Client: My target is a helix-turn-helix transcriptional regulator from Lactococcus: MESFSERLIYLRNSHNLTPKEVREAMELSPATYSRYEKGLRVPNNEMILNFAMFYEVSPMYMLGFSHLQNGEDFLLDVLEEIESEDTPEGLKAKYALKEYRKKFAE
The starting minibinder is: MLTREGKRNLLKVGSLATDFYIKHGLKPSKKRFKKFAKKRDKIVEKIAKKDNIPFNKMKLIAIDFSAHQYNLVMRIKKAKKLQ

Modelled complex:
């Protein structure tokens, strides 16, 4: 799973931004921002949320808990994994996916 | 990384939150929210311990996941009412 620092670099490059542009938007010193990109500084939740909002991605993606930048896509993946279970959660997942595929997919 | 059990419990948290906000709206009283949040946090703690995730990070994940689940449920309900 890609680290927070690897995801920061990826997002900056994919948005065609320089480190200066990002650190100025985030109100970070050059040293602090550099440490985030080098993996030498662990972000707190506030910083994770600030980067997630700036890049318009899910905090789950920023934390490395999903390879998907879109939080709804992660929800759908979880529903697809759980829908086969003989549990209340599995039944709810089956229903939600049936309705989603009928109304909103493709 | 969340386990399958962690994902199932994440759906349980999302369902708890969705039911709460459908029943009480998006601006619930502080008393009702505190009671709900206590129940939510117990499940979040279980996930965090089982899957070796710091509690504060798992809570962030659970809140974000629950928001997406709420929005999906509301879109489904709206679509069904229009039929």
Where do they meet?

Consultant: The binder's third helix lies along a largely helical surface that includes target Pro59, Met60, Phe65, Phe74 and Leu75. Its first helix meets target Val78, Ile82, Glu81 and Glu85. All structures and binding effects here are model predictions, so experiments could show otherwise.

Client: The first step is G6S, at a first-helix glycine with no steady target contact. True or false: it would outperform the starting design.

Consultant: True, by prediction, so it becomes the running best. Serine makes no steady contact either, leaving the gain unexplained by the interface.

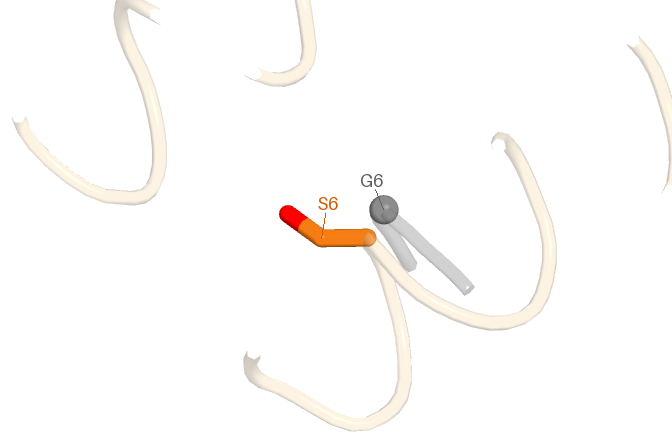
G6S, with no target residue near enough to draw; close-ups show old side chains in gray, new ones in orange and target residues in blue. Dashes in these pictures mark polar contacts in a single prediction; the discussion ignores those that don't recur across predictions.

Client: Take R4Q+I76F+A79Y. Binder Arg4 bonds with target Glu81, Ser84 and Glu85, while binder Ile76 and Ala79 touch target Glu99 and Lys103. Should this bind worse?

Consultant: Yes, it is predicted to. The aromatics add only target Tyr100. Gln4 hydrogen-bonds to Glu85 but cannot form arginine's salt bridge, one possible cause.

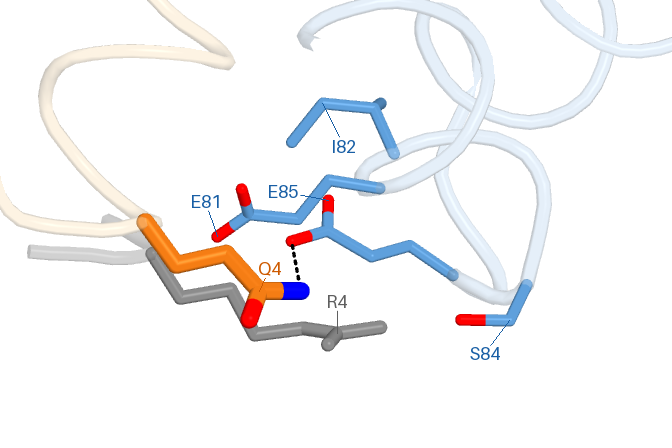
R4Q beside target Glu81, Ser84 and Glu85.

Client: In the third helix, binder Lys57 rests on target Ile48 and Leu63, and binder His68 on target Gly71. Does K57F+H68N strengthen binding?

Consultant: Yes, in the model, making this the running best. Phe57 keeps both nonpolar partners, and Asn68 adds a hydrogen bond to the target's Glu72 backbone. Either could be responsible.

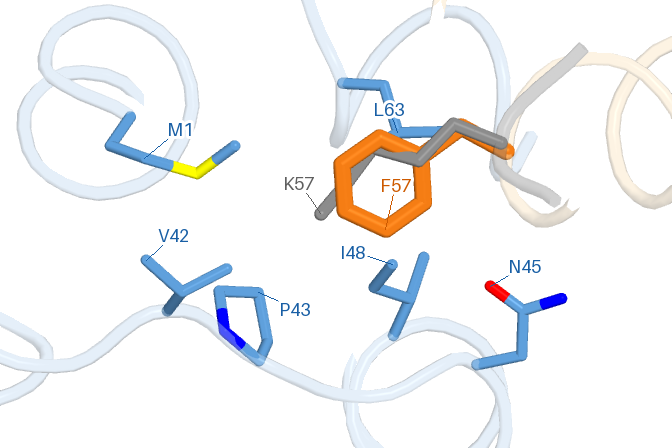
K57F beside target Asn45, Ile48 and Leu63.

Client: Binder loop residue Ile53 touches target Phe65, and binder Asp64 touches target Pro59 and hydrogen-bonds to Ser58. Does I53Q+D64S weaken or strengthen the association?

Consultant: It greatly weakens the predicted association. Gln53 leaves the aromatic ring, and Ser64 keeps only Pro59. Losing both a nonpolar contact and a hydrogen bond probably adds up.

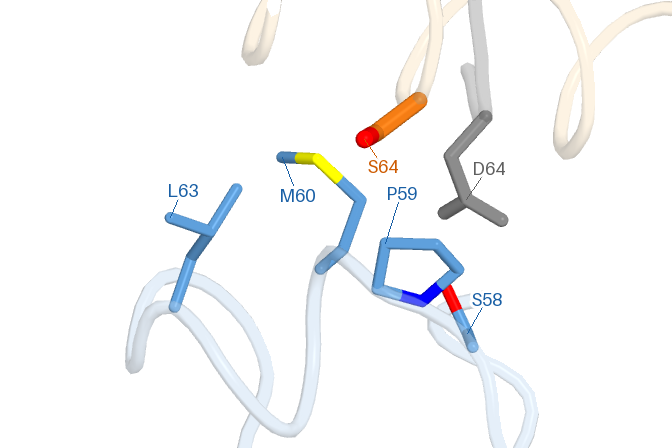
D64S beside target Ser58 and Pro59.

Client: Binder Leu60 sits against target Asn45, Ile48, Leu49 and Pro59, binder Leu72 against target Leu75 and Tyr100, and binder Ala79 against target Lys103. Does L60P+L72R+A79G enhance affinity?

Consultant: No, predicted affinity falls steeply, and no reliable bound arrangement emerges. Proline and glycine can destabilize a helix, and arginine brings charge to a nonpolar patch, but their effects cannot be separated here.

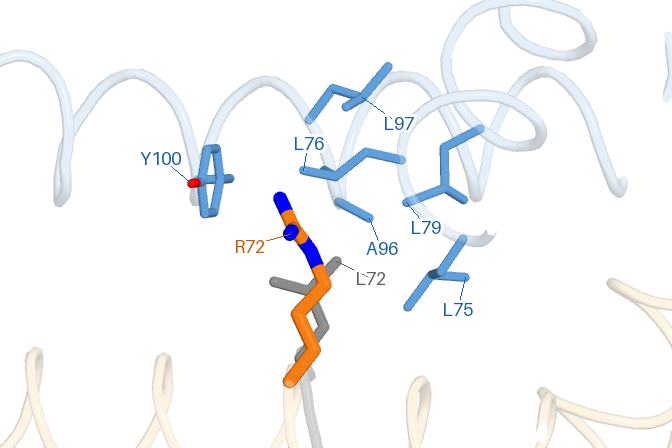
L72R beside target Leu75, Leu79 and Tyr100.

Client: Binder Thr3 has no steady partner, Ile53 touches target Phe65, and binder Phe57 touches target Ile48 and Leu63. True or false: T3S+I53L+F57K would outperform the running best.

Consultant: False, it is expected to underperform. Ser3 stays unengaged, Leu53 keeps its partner, and Lys57 even adds hydrogen bonds to target Pro43 and Asn45. Perhaps these don't repay removing a charge from water.

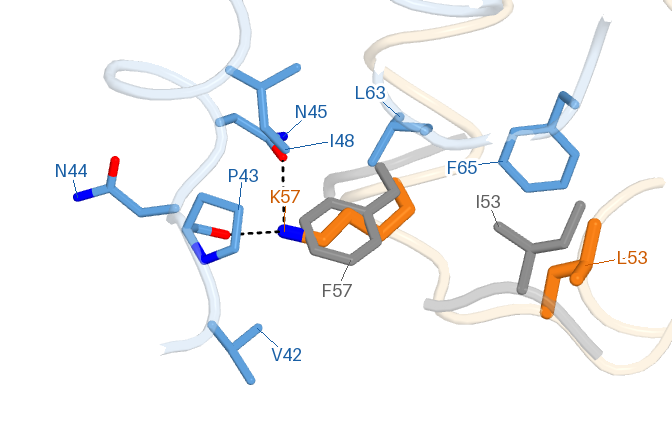
F57K and I53L beside target Pro43, Asn45, Ile48, Leu63 and Phe65.

Client: Binder Arg75 forms a salt bridge with target Glu72. Should R75Y bind worse?

Consultant: Yes, the prediction is worse. Tyrosine lies against target Lys103 and Phe104, but the bridge disappears, as does binder Asn68's backbone bond. The new packing seems a poor substitute.

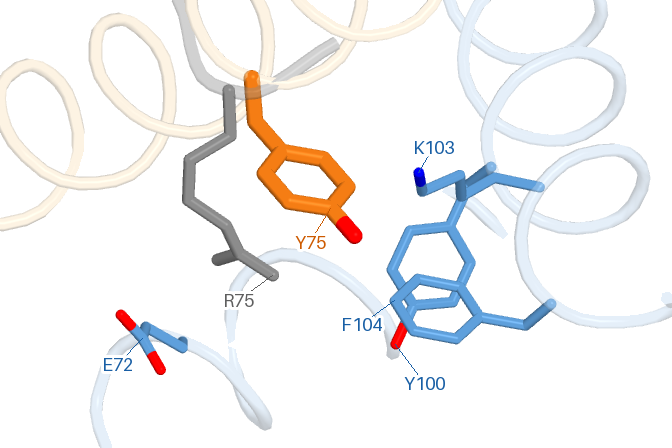
R75Y beside target Glu72, Lys103 and Phe104.

Client: Binder Arg8 pairs with target Glu85 and touches Glu89. Does R8H strengthen binding?

Consultant: No, computed binding stays about the same, and Arg8 remains. Histidine hydrogen-bonds to Glu85 and touches target Thr87 and Glu89, which apparently compensates.

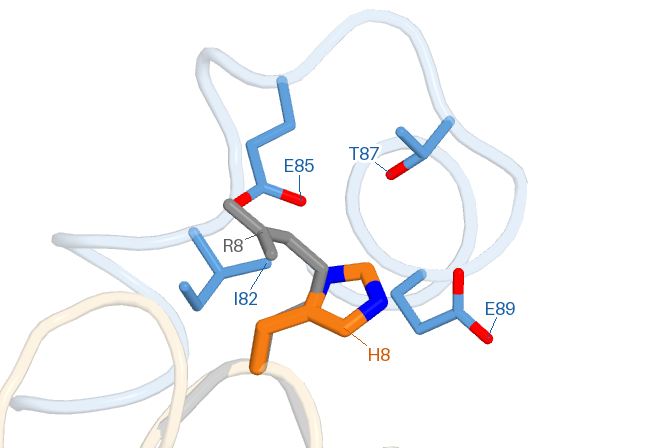
R8H beside target Glu85, Thr87 and Glu89.

Client: Binder Phe57 meets target Ile48 and Leu63, binder Ile61 meets target Met60, Leu63 and Phe65, and binder Lys81 has no steady partner. Does F57I+I61L+K81R weaken or strengthen the association?

Consultant: The model has it strengthening, so all three join the running best. Ile57 only grazes target Asn45 and Leu63, and Arg81 stays unengaged. Leu61 trades Leu63 for target Pro59, and binder Leu2 reaches target Phe65. Better nonpolar fit is plausible, though no replacement is isolated.

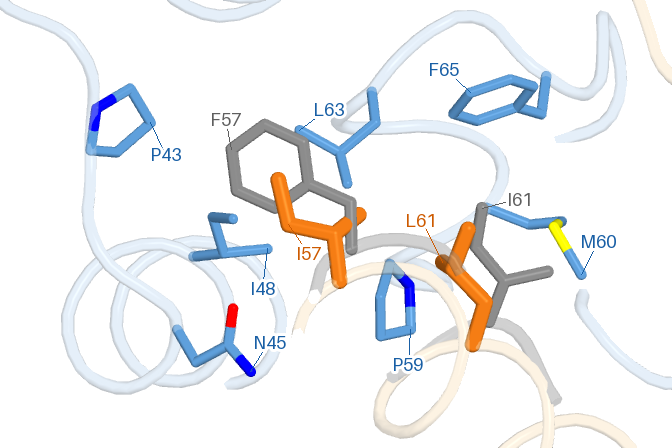
I61L and F57I beside target Asn45, Pro59, Met60, Leu63 and Phe65.

Client: Binder Ile57 makes those light contacts, and Ala79 touches target Lys103 and Phe104. Does I57L+A79F enhance affinity?

Consultant: No, predicted affinity is diminished. Leu57 sits more firmly on Asn45 and Leu63, but binder Asn56 loses its backbone bond to Asn45. Phe79 keeps only Lys103, so extra bulk may fit poorly there.

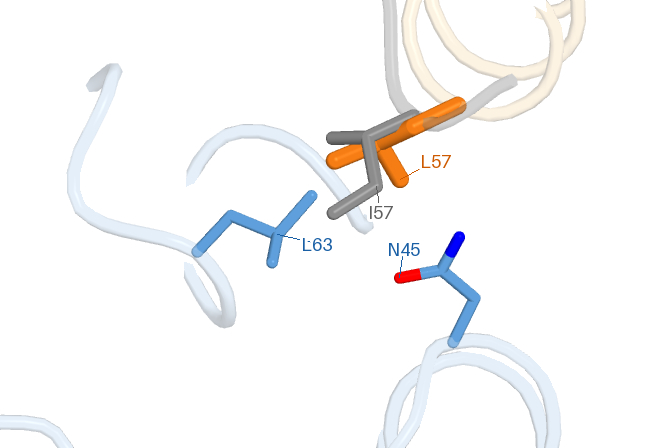
I57L beside target Asn45 and Leu63.

Client: Binder Arg8 pairs with target Glu85, binder Leu11 covers target Val78, Leu79 and Ile82, and the binder's terminal Gln83 touches target Lys103. True or false: R8H+L11V+Q83D would outperform the running best.

Consultant: False, they are predicted to tie, so nothing is adopted. His8 hydrogen-bonds to target Glu85 and Glu89, Val11 trades Val78 for Glu89, and Asp83 forms a salt bridge with Lys103. Gains and losses may cancel.

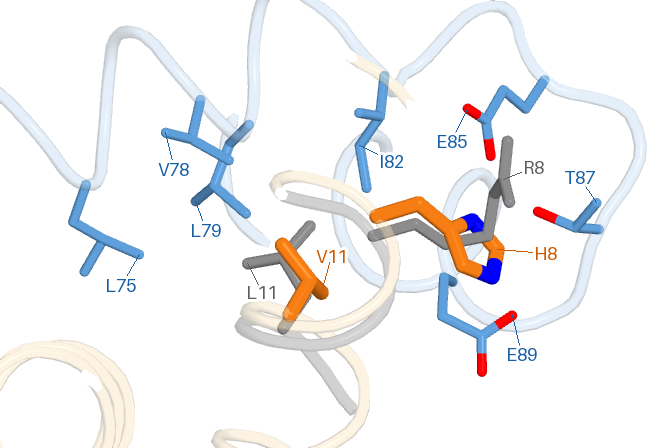
L11V and R8H beside target Val78, Leu79, Ile82, Glu85 and Glu89.

Client: Binder Arg75 pairs with target Glu72, while binder Ile76 and Ala79 cover target Glu99, Lys103 and Phe104. Should R75M+I76K+A79L bind worse?

Consultant: Yes, according to the model. Met75 finds no steady partner, Lys76 touches Glu99 without a salt bridge, and Leu79 only brushes Lys103. Losing the Glu72 pairing probably contributes.

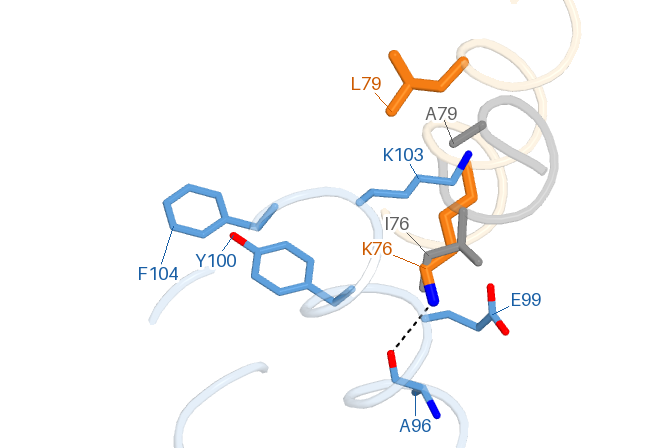
I76K and A79L beside target Glu99, Lys103 and Phe104.

Client: Binder Asn68 bonds to the backbone of target Glu72, binder Arg75 pairs with its side chain, and binder Ile76 touches target Glu99. Does N68H+R75K+I76L strengthen binding?

Consultant: No, predicted binding is about level, and the running best stands. His68 loses the bond, but Lys75 preserves the bridge and Leu76 adds target Tyr100 and Phe104. Lysine's charge seems an adequate substitute.

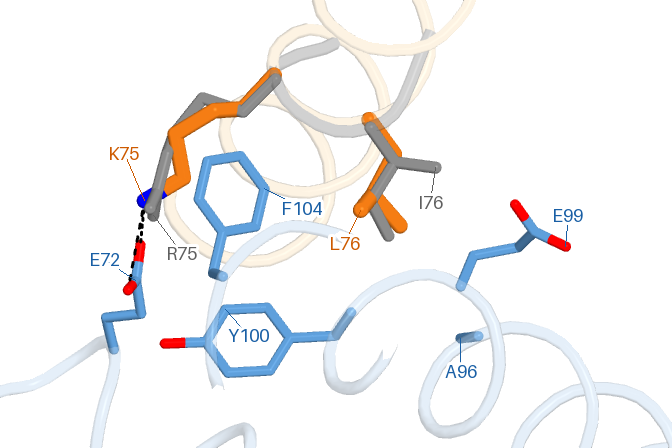
I76L and R75K beside target Glu72, Glu99, Tyr100 and Phe104.

Client: Does A79G alone, removing the binder methyl group against target Lys103 and Phe104, weaken or strengthen the association?

Consultant: Neither, by prediction, and alanine stays. Glycine scarcely reaches Lys103, so this contact seems dispensable. That points to L60P or L72R in the earlier collapse.

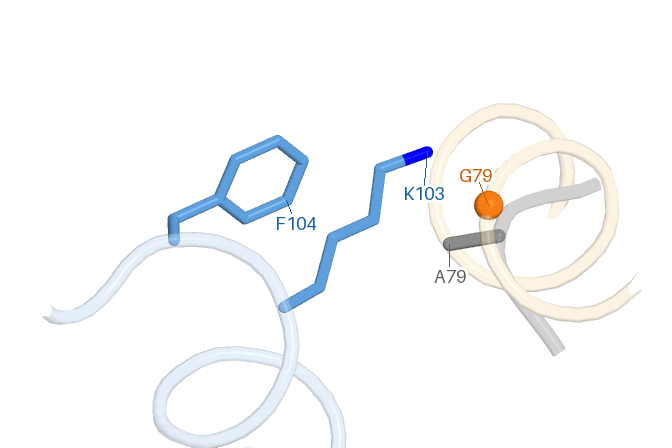
A79G beside target Lys103 and Phe104.

Client: Binder Leu61 nestles against target Pro59, Met60 and Phe65. Does L61V enhance affinity?

Consultant: No, computed affinity drops sharply. Valine misses Pro59, and binder Leu60 loses target Asn45. Isoleucine also missed Pro59, so valine's smaller volume may matter more than that one contact.

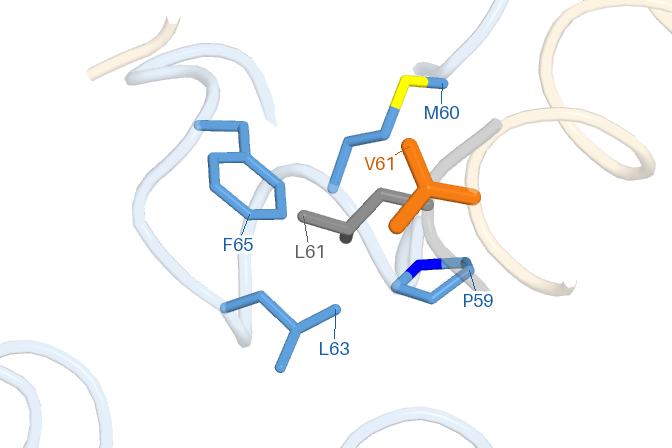
L61V beside target Pro59, Met60 and Phe65.

Client: Binder Arg4 engages target Glu81 and Glu85, and the binder's Phe65 lies among target Met60, Phe74, Leu75 and Val78. True or false: R4L+F65R would outperform the running best.

Consultant: False, it is predicted to do far worse, with no trustworthy binding arrangement. It removes a charge facing acids and puts one among nonpolar residues, and either could be costly.

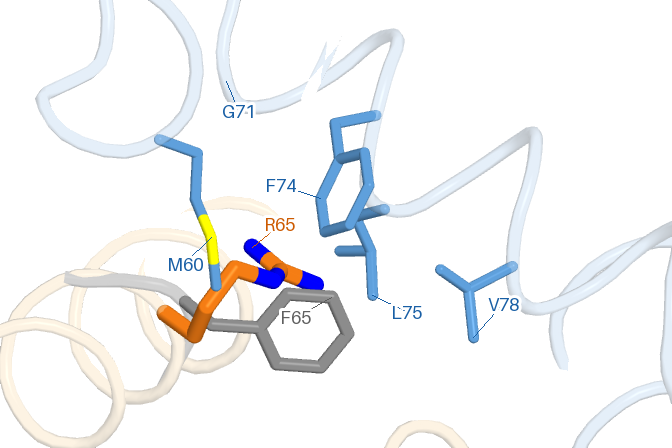
F65R beside target Met60, Phe74, Leu75 and Val78.

Client: Binder Ser15 grazes target Lys92, binder Phe65 fills that nonpolar patch, and binder Arg75 pairs with target Glu72. Should S15I+F65L+R75I bind worse?

Consultant: Yes, much worse in the model. Ile15 settles against target Glu89 and Lys92, but Leu65 loses target Met60 and Val78, and Ile75 has no steady partner. An underfilled patch and a missing bridge probably both count.

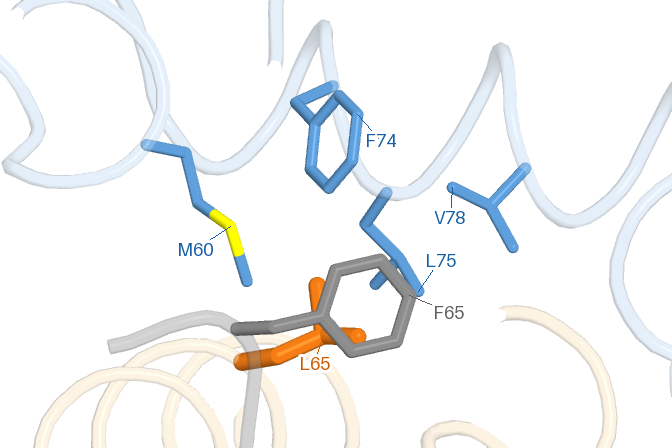
F65L beside target Met60, Phe74, Leu75 and Val78.

Client: Binder Leu11 covers target Val78, Leu79 and Ile82, and binder Arg75 pairs with target Glu72. Does L11A+R75Y strengthen binding?

Consultant: No, predicted binding gets far weaker. Ala11 hardly reaches Ile82, and Tyr75 touches only target Phe104. R75Y alone cost less, on an earlier running best, suggesting that shrinking Leu11 adds harm.

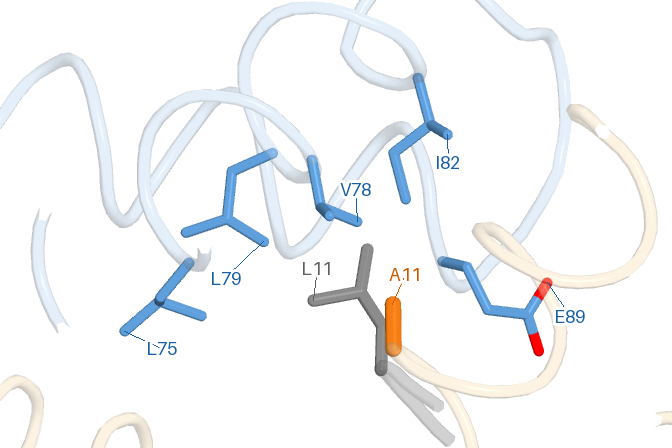
L11A beside target Val78, Leu79 and Ile82.

Client: Binder Ile57 brushes target Asn45 and Leu63, and binder Ile76 touches target Glu99. Does I57E+I76E weaken or strengthen the association?

Consultant: It is expected to weaken it greatly. Glu57 makes only glancing contacts, largely nonpolar. Glu76 hydrogen-bonds to the target's Tyr100 backbone but remains beside Glu99, where like charges may repel.

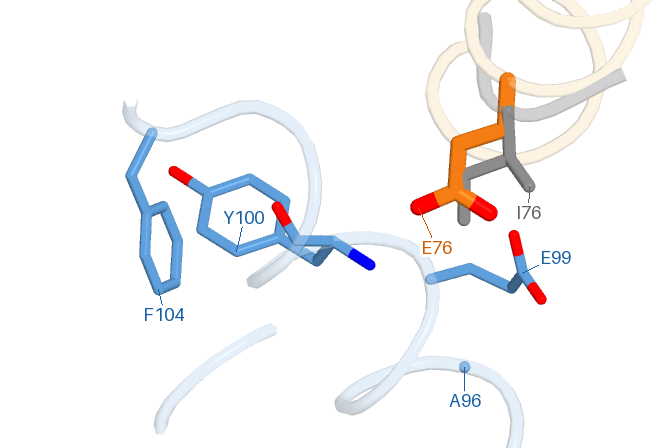
I76E beside target Glu99 and Tyr100.

Client: Which design comes out best?

Consultant: The one carrying G6S+K57I+I61L+H68N+K81R, predicted to bind far better than the start, with a confidently modelled interface: MLTRESKRNLLKVGSLATDFYIKHGLKPSKKRFKKFAKKRDKIVEKIAKKDNIPFNIMKLLAIDFSANQYNLVMRIKKAKRLQ

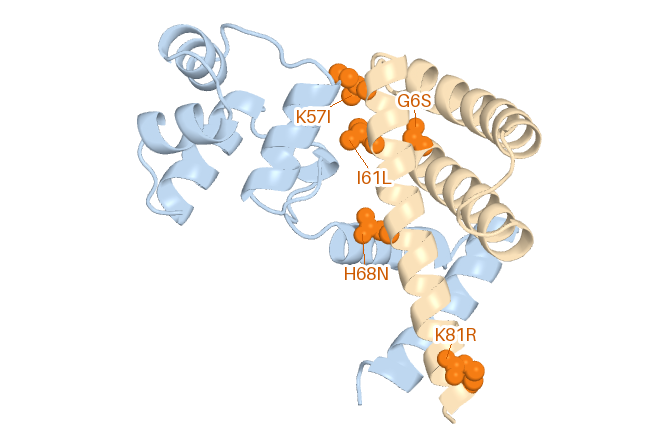
The final complex, with the target pale blue, the binder pale orange and side chains that differ from the start as orange spheres.

Client: What does this target want from a binder?

Consultant: The predictions favor well-fitted nonpolar side chains along its hydrophobic surface. Clearest is leucine rather than valine at binder position 61, against target Pro59, Met60 and Phe65. Combined replacements also support keeping binder Phe65, Leu60, Leu72 and Ile53, with leucine or valine at 11 and isoleucine at 57.

Around that core, they favor a positive residue at binder position 75 for target Glu72 and, less certainly, arginine at 4 for target Glu81 and Glu85. Binder position 8 accepts arginine or histidine, and 79 does best small. They argue against shrinking the core, placing charges on nonpolar patches, putting proline in the third helix or setting an acid beside target Glu99.